The target is a DUF3276 family protein from a Spirochaetota bacterium, possibly just one domain of it.

Target sequence: MDTFRCPGYDGATKLKKGADMGQRGELYSTRIFLDDGQKTFFFNVKENRYHDYYLNIVESRKGERGFKRSSLVVFDTDIDKFLEVLNKTMDAIRRRKGSPENTLTLSGGRREYILRLPPRGKPGLQLTEKREDATGFRRESLIVPVDSFDLFSEGLSKAVSAMKNA

Starting minibinder sequence: GLSPEERARLERRFQALMIGMNRLIDEYNDLYVDTPLGISPAAARAIEERIRQIDEDFNRLAERFFEVFRALQ

Backbone model:
Amino acid sequence: MDTFRCPGYDGATKLKKGADMGQRGELYSTRIFLDDGQKTFFFNVKENRYHDYYLNIVESRKGERGFKRSSLVVFDTDIDKFLEVLNKTMDAIRRRKGSPENTLTLSGGRREYILRLPPRGKPGLQLTEKREDATGFRRESLIVPVDSFDLFSEGLSKAVSAMKNA
Amino acid sequence: GLSPEERARLERRFQALMIGMNRLIDEYNDLYVDTPLGISPAAARAIEERIRQIDEDFNRLAERFFEVFRALQ
């Protein structure tokens, strides 16, 4: 039992565009809590100023000296390819098929995703995004423990469904 | 254990903290996902400074969230 939802709180929150802040609206937000609150994944669906939808996966994790945040983005036009490789990689990890590592280059070459078994620690999925943005090159990584794959996939599926139905 | 009044108060604080954390996530995305390439060095430095502030604020909210999360157990 490595996942937990706070009592009296539904982790899924749908925020109305315009009722929140009036900026680029958050269309959907949910989250899962792992490790007794020491790790949280946010699954947010947003519309950018160009009217493109994207999925934002954010890991908040407790470290030795406070909390750290990792943030990844997958655009709606890339989501099917991303999910295909994600599911393949997660299946290989569940079945202990070697040391899987799969790489995707998406968004016209501007985003690279690396999905792999972490080299150390508990079995799980290490998901890395490498990208270039206005301030330079960025690399963000998050880790999903294998025993949390079902809960992670549930939260992810809800966010993807919300994005496709927007 | 928590009284019903204490639990309700902590649940409101929990929600406020989650909303605050999501707003910082949204601002981070606005700076990275929506900002055009090719901005001036001064604009890039301003973005980096704001991101540093976002990281500090997010960490502060995450610590408070963790405390409330544990208290609601």

Every statement about binding here comes from a prediction, and structures and outcomes alike are computed rather than measured.

Is the E63S variant predicted to bind better or worse than the starting design, our first baseline? Neither, it's about the same. E63, in the binder's second helix, lies against the target's F67. The shorter serine only grazes that ring, while the binder's N59 picks up the target's G66. The long acidic side chain seems dispensable, and the baseline stays.

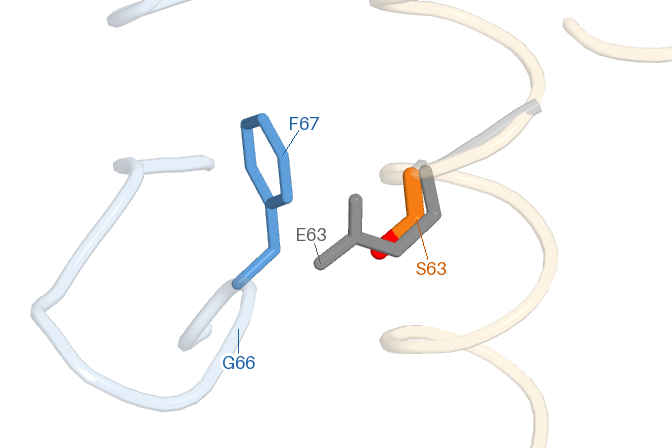
E63S beside the target's G66 and F67, with the old side chain in gray, the new one in orange and target residues in blue. The close-ups each come from a single predicted structure, whose polar contacts are dashed; the text counts only contacts that most of the models share.

Would I47L, E48S and L72Q together be a gain or a loss for predicted binding? A large loss. All three sit in the second helix. Leucine at 47 still meets the target's T135, but serine at 48 lets go of it. At the far end, L72 rests on the target's C6, whereas the polar glutamine turns to F4. The whole binder shifts, and its I25 and N29 lose the target's F42 and Y54. That movement may explain the loss, though no single substitution can be blamed.

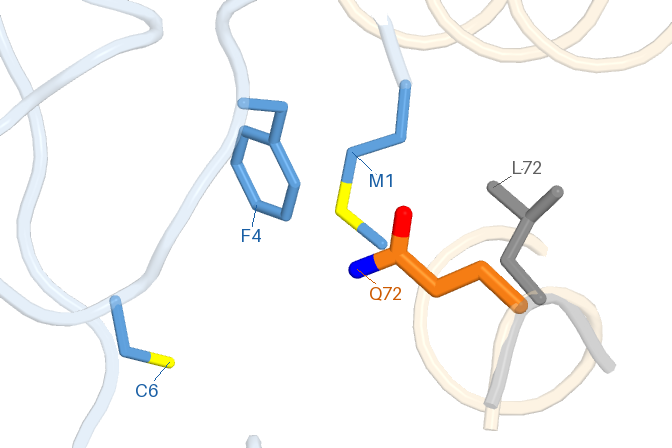
L72Q with the target's M1, F4 and C6.

Is F69Y expected to increase affinity for the target? No, it should change little. Late in the second helix, F69 nestles among the target's F4, C6, F33, D36 and G37. Tyrosine keeps this seat apart from C6, and its hydroxyl finds no hydrogen bond to the target. Either ring seems to serve, so phenylalanine remains.

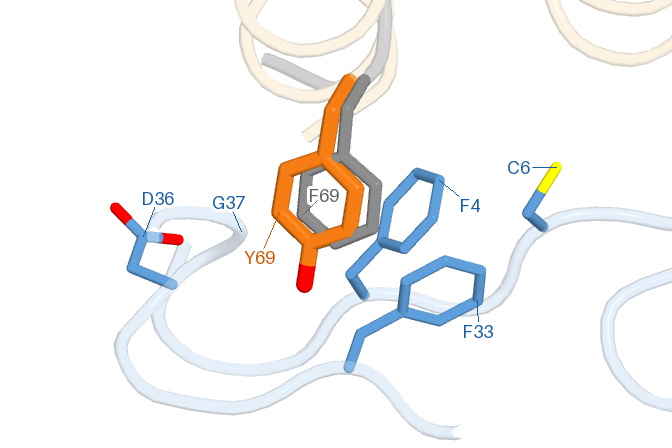
F69Y among the target's F4, C6, F33, D36 and G37.

Does the N22Q variant bind better or worse than the baseline in the prediction? Better. N22, in the first helix, hydrogen bonds to S29 and N44 on the target's strands and touches F42. Glutamine carries the same amide one carbon farther out, giving up F42 but keeping those bonds and reaching the target's E26 too. Nearby, the binder's M18 gains the target's F33, while the binder's Y28 loses its bond to E140 on the target. The extra reach may help, as may the resettling around it. N22Q joins the baseline.

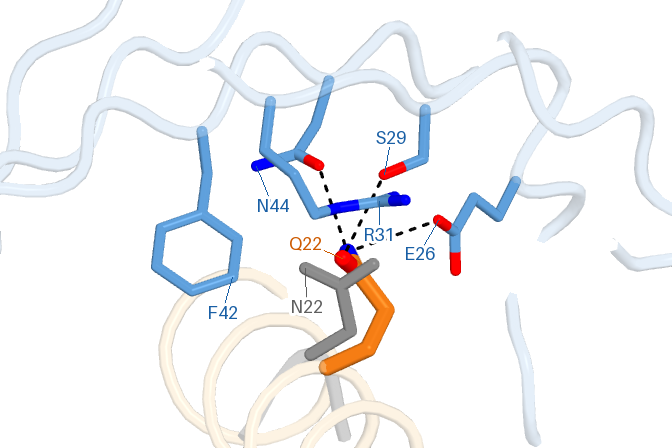
N22Q with the target's E26, S29, R31, F42 and N44.

Would combining Q22Y, I25M and V33M be a computed gain or a loss? Neither one. Tyrosine at 22 hydrogen bonds to the target's S29 and R31 and lies over F42 and N44, replacing the glutamine's network with a different one. Farther along the first helix, each methionine inherits its predecessor's nonpolar partners on the target: F42 and V58 for position 25, and Y54, V73 and F75 for position 33. These look like even trades, and none is carried forward.

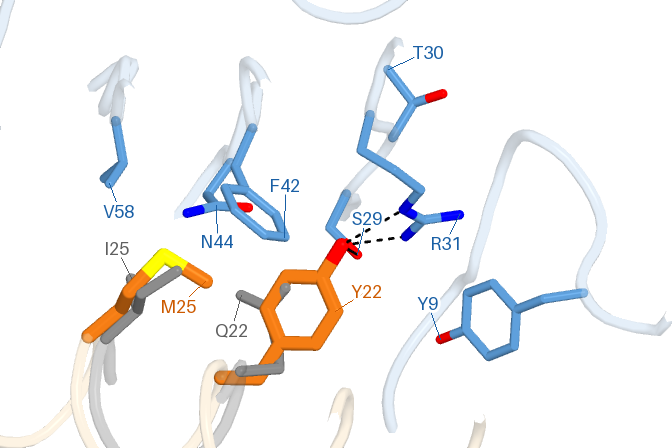
Q22Y and I25M with the target's Y9, S29, T30, R31, F42, N44 and V58.

Are Q22A, Y32M and N59S together expected to raise affinity? No, the prediction stays about level. Alanine at 22 loses the glutamine's hydrogen bonds. Methionine at 32 still touches the target's D133 and R138 but cannot bond to them as tyrosine does, and serine at 59 keeps the bond to the backbone of the target's F67. Meanwhile, the binder's Y28 bonds to the target's R131 and E140, which may compensate. The bonds from 22 and 32 are evidently not indispensable, but the baseline is unchanged.

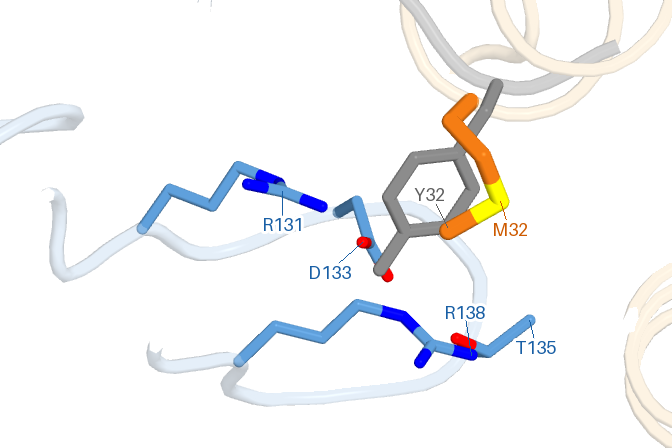
Y32M with the target's R131, D133, T135 and R138.

With glutamine now at 22, is the F69Y variant predicted to bind better or worse? Again, about the same. Both rings lie against the target's F33, D36 and G37, so the hydroxyl appears to add nothing in this background either. F69 stays.

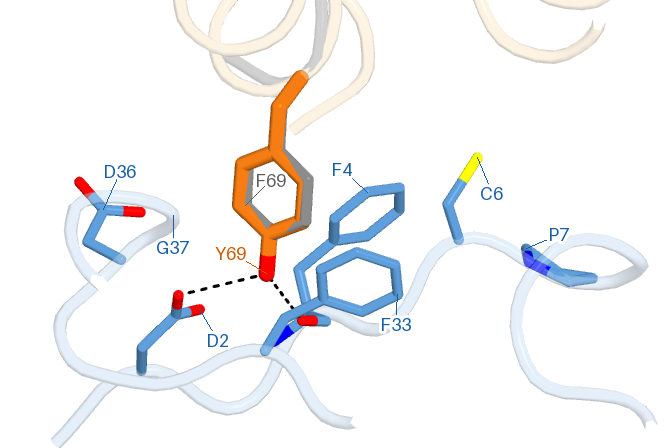
F69Y with the target's D2, F4, C6, P7, F33, D36 and G37.

Would D26A, D34Q and A62I be a gain or a loss for modelled binding? A large loss. The binder can no longer be placed on the target with confidence, so there are no new contacts to interpret. In the baseline, its D26 sits near the target's like-charged E26, its D34 hydrogen bonds to the target's N48, and its A62 tucks against the target's F67. Removing two negative charges could hurt, as could crowding a branched side chain into the alanine's place, but this variant cannot separate them.

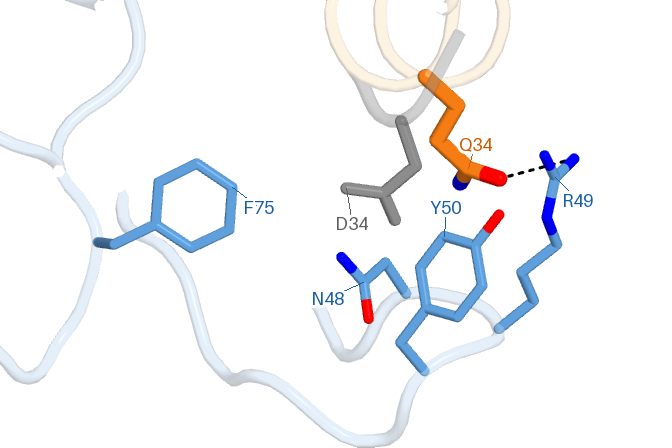
D34Q with the target's N48, R49, Y50 and F75.

Is E63V expected to increase affinity? No, little change is expected. Valine leans on the target's F67 just as glutamate does. With serine also tolerated, neither charge nor hydrophobicity seems to matter much here, and E63 remains.

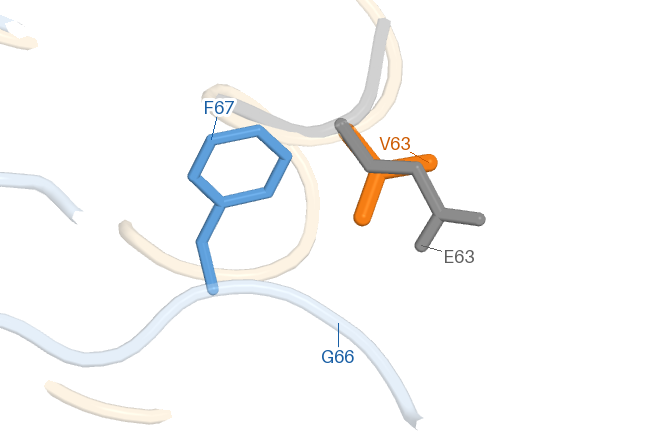
E63V beside the target's G66 and F67.

Does the F65I variant come out better or worse in predicted binding? About the same. F65, in the second helix, touches the target's F33, and isoleucine falls short of it. The binder's F69 also covers F33 in the baseline, which may make this contact expendable. The substitution is not kept.

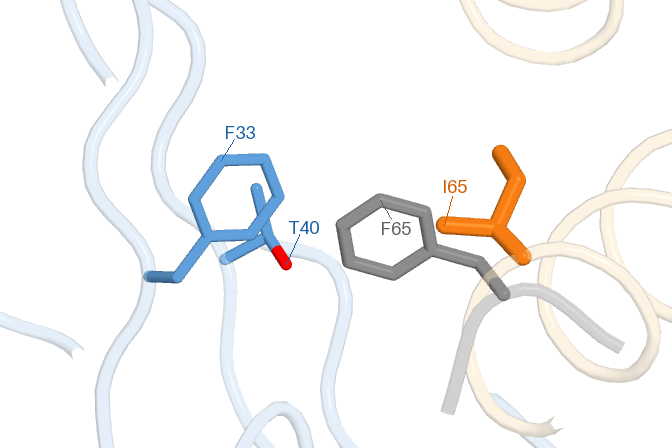
F65I with the target's F33 and T40.

Would F14Y, A62F and L72A amount to a computed gain or a loss? A loss. F14 in the first helix and L72 in the second both rest on the target's C6, and both replacements contact F4 instead. Phenylalanine at 62 spreads beyond the target's F67 to T40, F42 and S60, yet the binder's M18 and M21 lose their respective contacts with the target's F33 and F42. The new bulk may disturb neighboring packing, or leaving C6 may be the cost. Touching more of the target does not guarantee a better prediction.

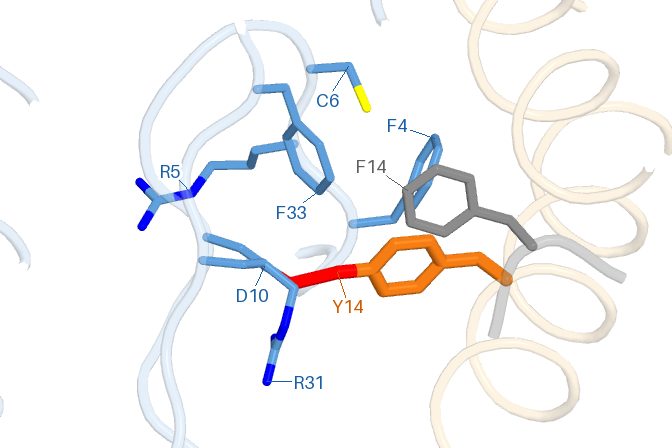
F14Y with the target's F4, R5, C6, D10, R31 and F33.

Are D26T, D55Y and F65I together expected to strengthen binding? No, a decrease is expected. Threonine at 26 turns a like-charge encounter with the target's E26 into a hydrogen bond, which looks favorable. But tyrosine at 55, in the second helix, replaces a salt bridge to the target's R69 with simple packing, and the binder's F58 loses the target's F42. Isoleucine at 65 again makes no lasting contact. Since F65I alone is neutral, suspicion falls on the two lost aspartates.

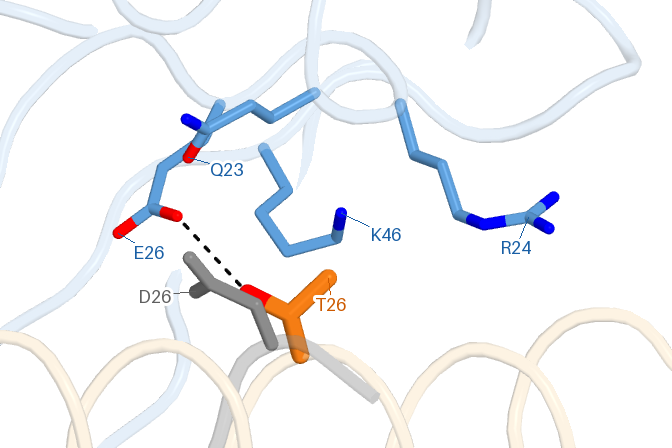
D26T with the target's Q23, R24, E26 and K46.

Is the Q73A variant predicted to bind better or worse than the baseline? Neither. The binder's terminal glutamine only brushes the target's D36, and alanine has no stable contact. The binder's R70 also loses its salt bridge to that aspartate, suggesting that this edge contributes little. Q73 stays.

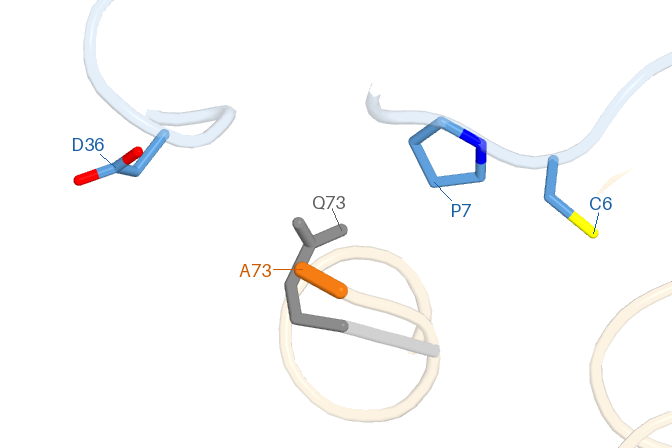
Q73A with the target's C6, P7 and D36.

Would F14W, M21L and Y28L be a gain or a loss in the prediction? Neither one. Along the first helix, tryptophan at 14 trades the target's C6 for F4, P7 and F33, and leucine at 21 keeps F42. Leucine at 28 still lies against the target's R69 but cannot make the tyrosine's hydrogen bond to R138. Broader packing at one site may offset a lost bond at another, and the baseline holds.

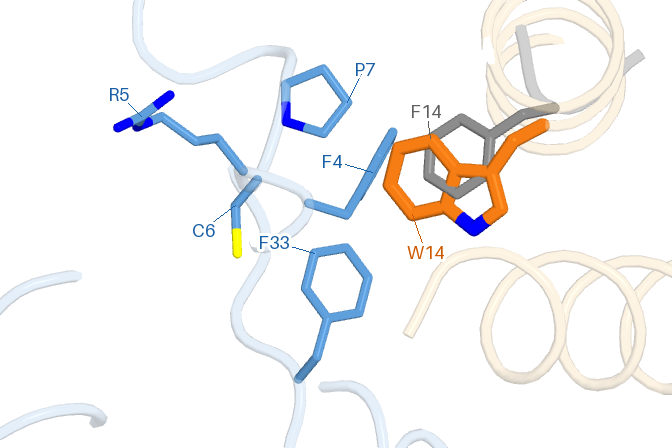
F14W with the target's F4, R5, C6, P7 and F33.

Is F58L expected to increase affinity? No, a large decrease is expected. From the middle of the second helix, F58 spans F42, S60 and R69 on the target's strands. Leucine reaches only R69, and the binder's Y28 loses its own contact with that arginine. Because this is a lone substitution, the lesson is unusually clear: hydrophobicity alone is not enough, and the broad, flat ring is probably needed to fill the site.

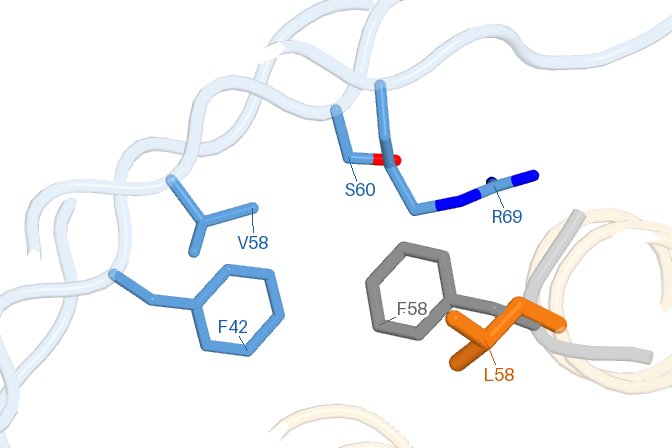
F58L with the target's F42, V58, S60 and R69.

Is the F65N variant modelled as binding better or worse? About the same. Like isoleucine, asparagine loses touch with the target's F33. Even a small polar residue is tolerated, in sharp contrast to the sensitivity at 58. The baseline keeps F65.

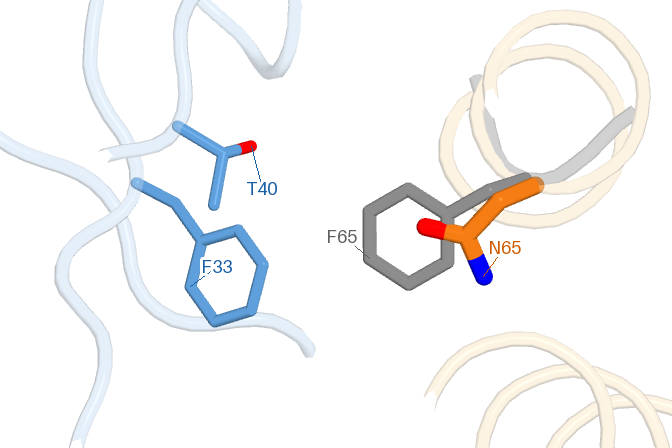
F65N with the target's F33 and T40.

Would Q22V, D26H and P36I be a predicted gain or a loss? A loss. Valine at 22 touches the target's F42 but gives up the bonds to E26, S29 and N44. Histidine at 26 lies against the target's E26, and isoleucine, in the binder's connecting loop, skims the target's D133 where proline skims A134. The earlier variant with alanine at 22 holds level, so lost hydrogen bonds are an incomplete explanation. Removing D26, or the proline that may shape the loop, could matter too.

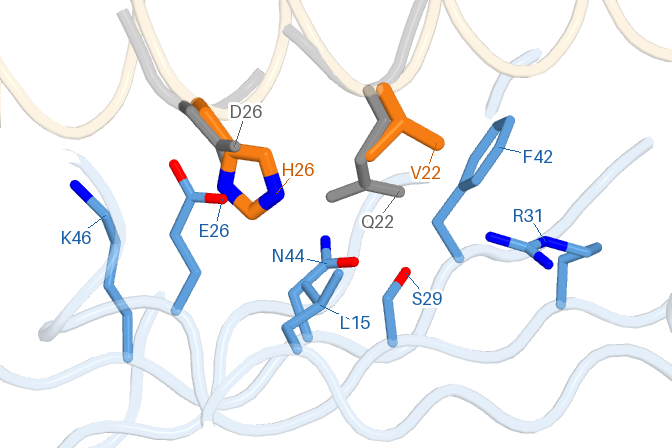
Q22V and D26H with the target's L15, E26, S29, R31, F42, N44 and K46.

Are F14W, N59E and F66V together expected to improve affinity? No, they are expected to lower it. Tryptophan at 14 covers the target's C6, P7 and F33. Glutamate at 59 lacks the hydrogen bond donor that asparagine and serine offer, and the bond to the backbone of the target's F67 disappears. Valine at 66 keeps the target's G37 and F67 but cannot reach Q38 and K62. As F14W also appears in a neutral variant, the second-helix substitutions are the likelier causes.

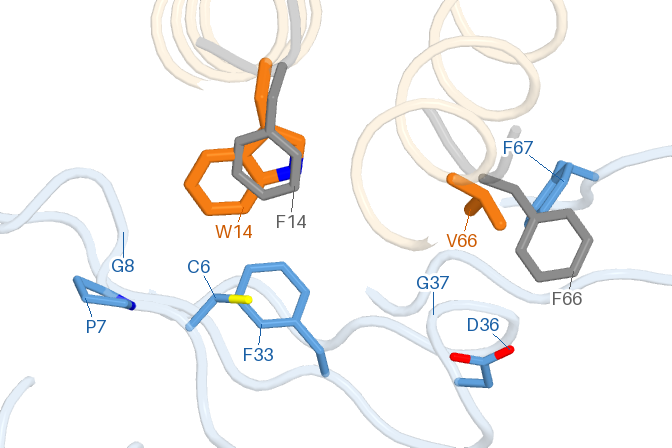
F66V and F14W with the target's C6, P7, G8, F33, D36, G37 and F67.

Is the variant with M18L, I25M and Y32T predicted to bind better or worse than the baseline? Better. Leucine at 18 keeps the target's R31 but releases F33 and F42, and methionine at 25 holds F42 and V58 as isoleucine does. Threonine at 32 gives up the tyrosine's hydrogen bonds and only grazes the target's R131 and D133. The substituted residues' own contacts don't explain the gain. However, the binder's Y28 now packs against the target's S71 and bonds to R131 and E140, perhaps helped by a smaller neighbor at 32. Those bonds also appear in neutral variants, so they are at most part of the story. All three substitutions are carried forward, with none individually credited.

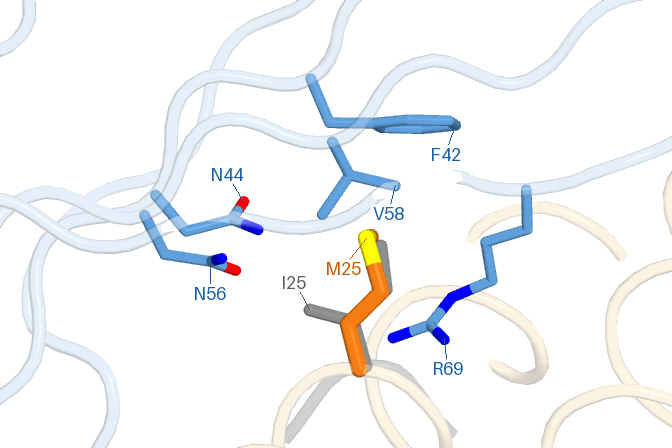
I25M with the target's F42, N44, N56, V58 and R69.

That variant is the best overall. It carries M18L, N22Q, I25M and Y32T, has a confidently modelled interface, and is predicted to bind better than the starting design.

Final sequence: GLSPEERARLERRFQALLIGMQRLMDEYNDLTVDTPLGISPAAARAIEERIRQIDEDFNRLAERFFEVFRALQ

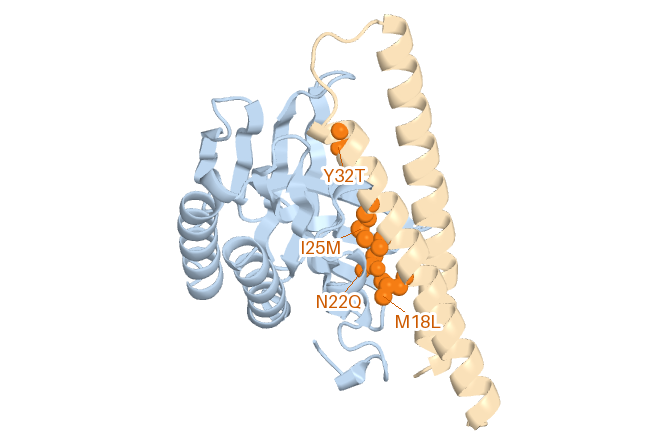
The final complex, with the target in pale blue, the binder in pale orange and the side chains that differ from the start as orange spheres.

What does this target want from a binder? The predictions favor nonpolar cover over its strands, above all phenylalanine at binder position 58, across the target's F42, S60 and R69. Hydrophobic side chains at 21 and 25 share the target's F42, and another at 33 meets Y54 and F75. Aromatic rings at 66 and 69 cover the target's surface around G37, though the evidence for needing them is less direct.

Around this core, the predictions favor glutamine over asparagine at 22, facing the target's S29, and a hydrogen bond donor at 59 for the backbone of the target's F67. The best design also has tyrosine at 28, bonding to the target's R131 and E140, and aspartates at 26, 34 and 55 that pair with its basic residues, including K46, R24 and R69, respectively. Binder positions 63, 65 and 73 tolerate change, and 32 need not be large.

The clearest thing to avoid is shrinking F58. Every variant that replaces D26, enlarges A62 or replaces L72 is also predicted to bind worse, although each includes other substitutions, so those are cautions rather than firm rules.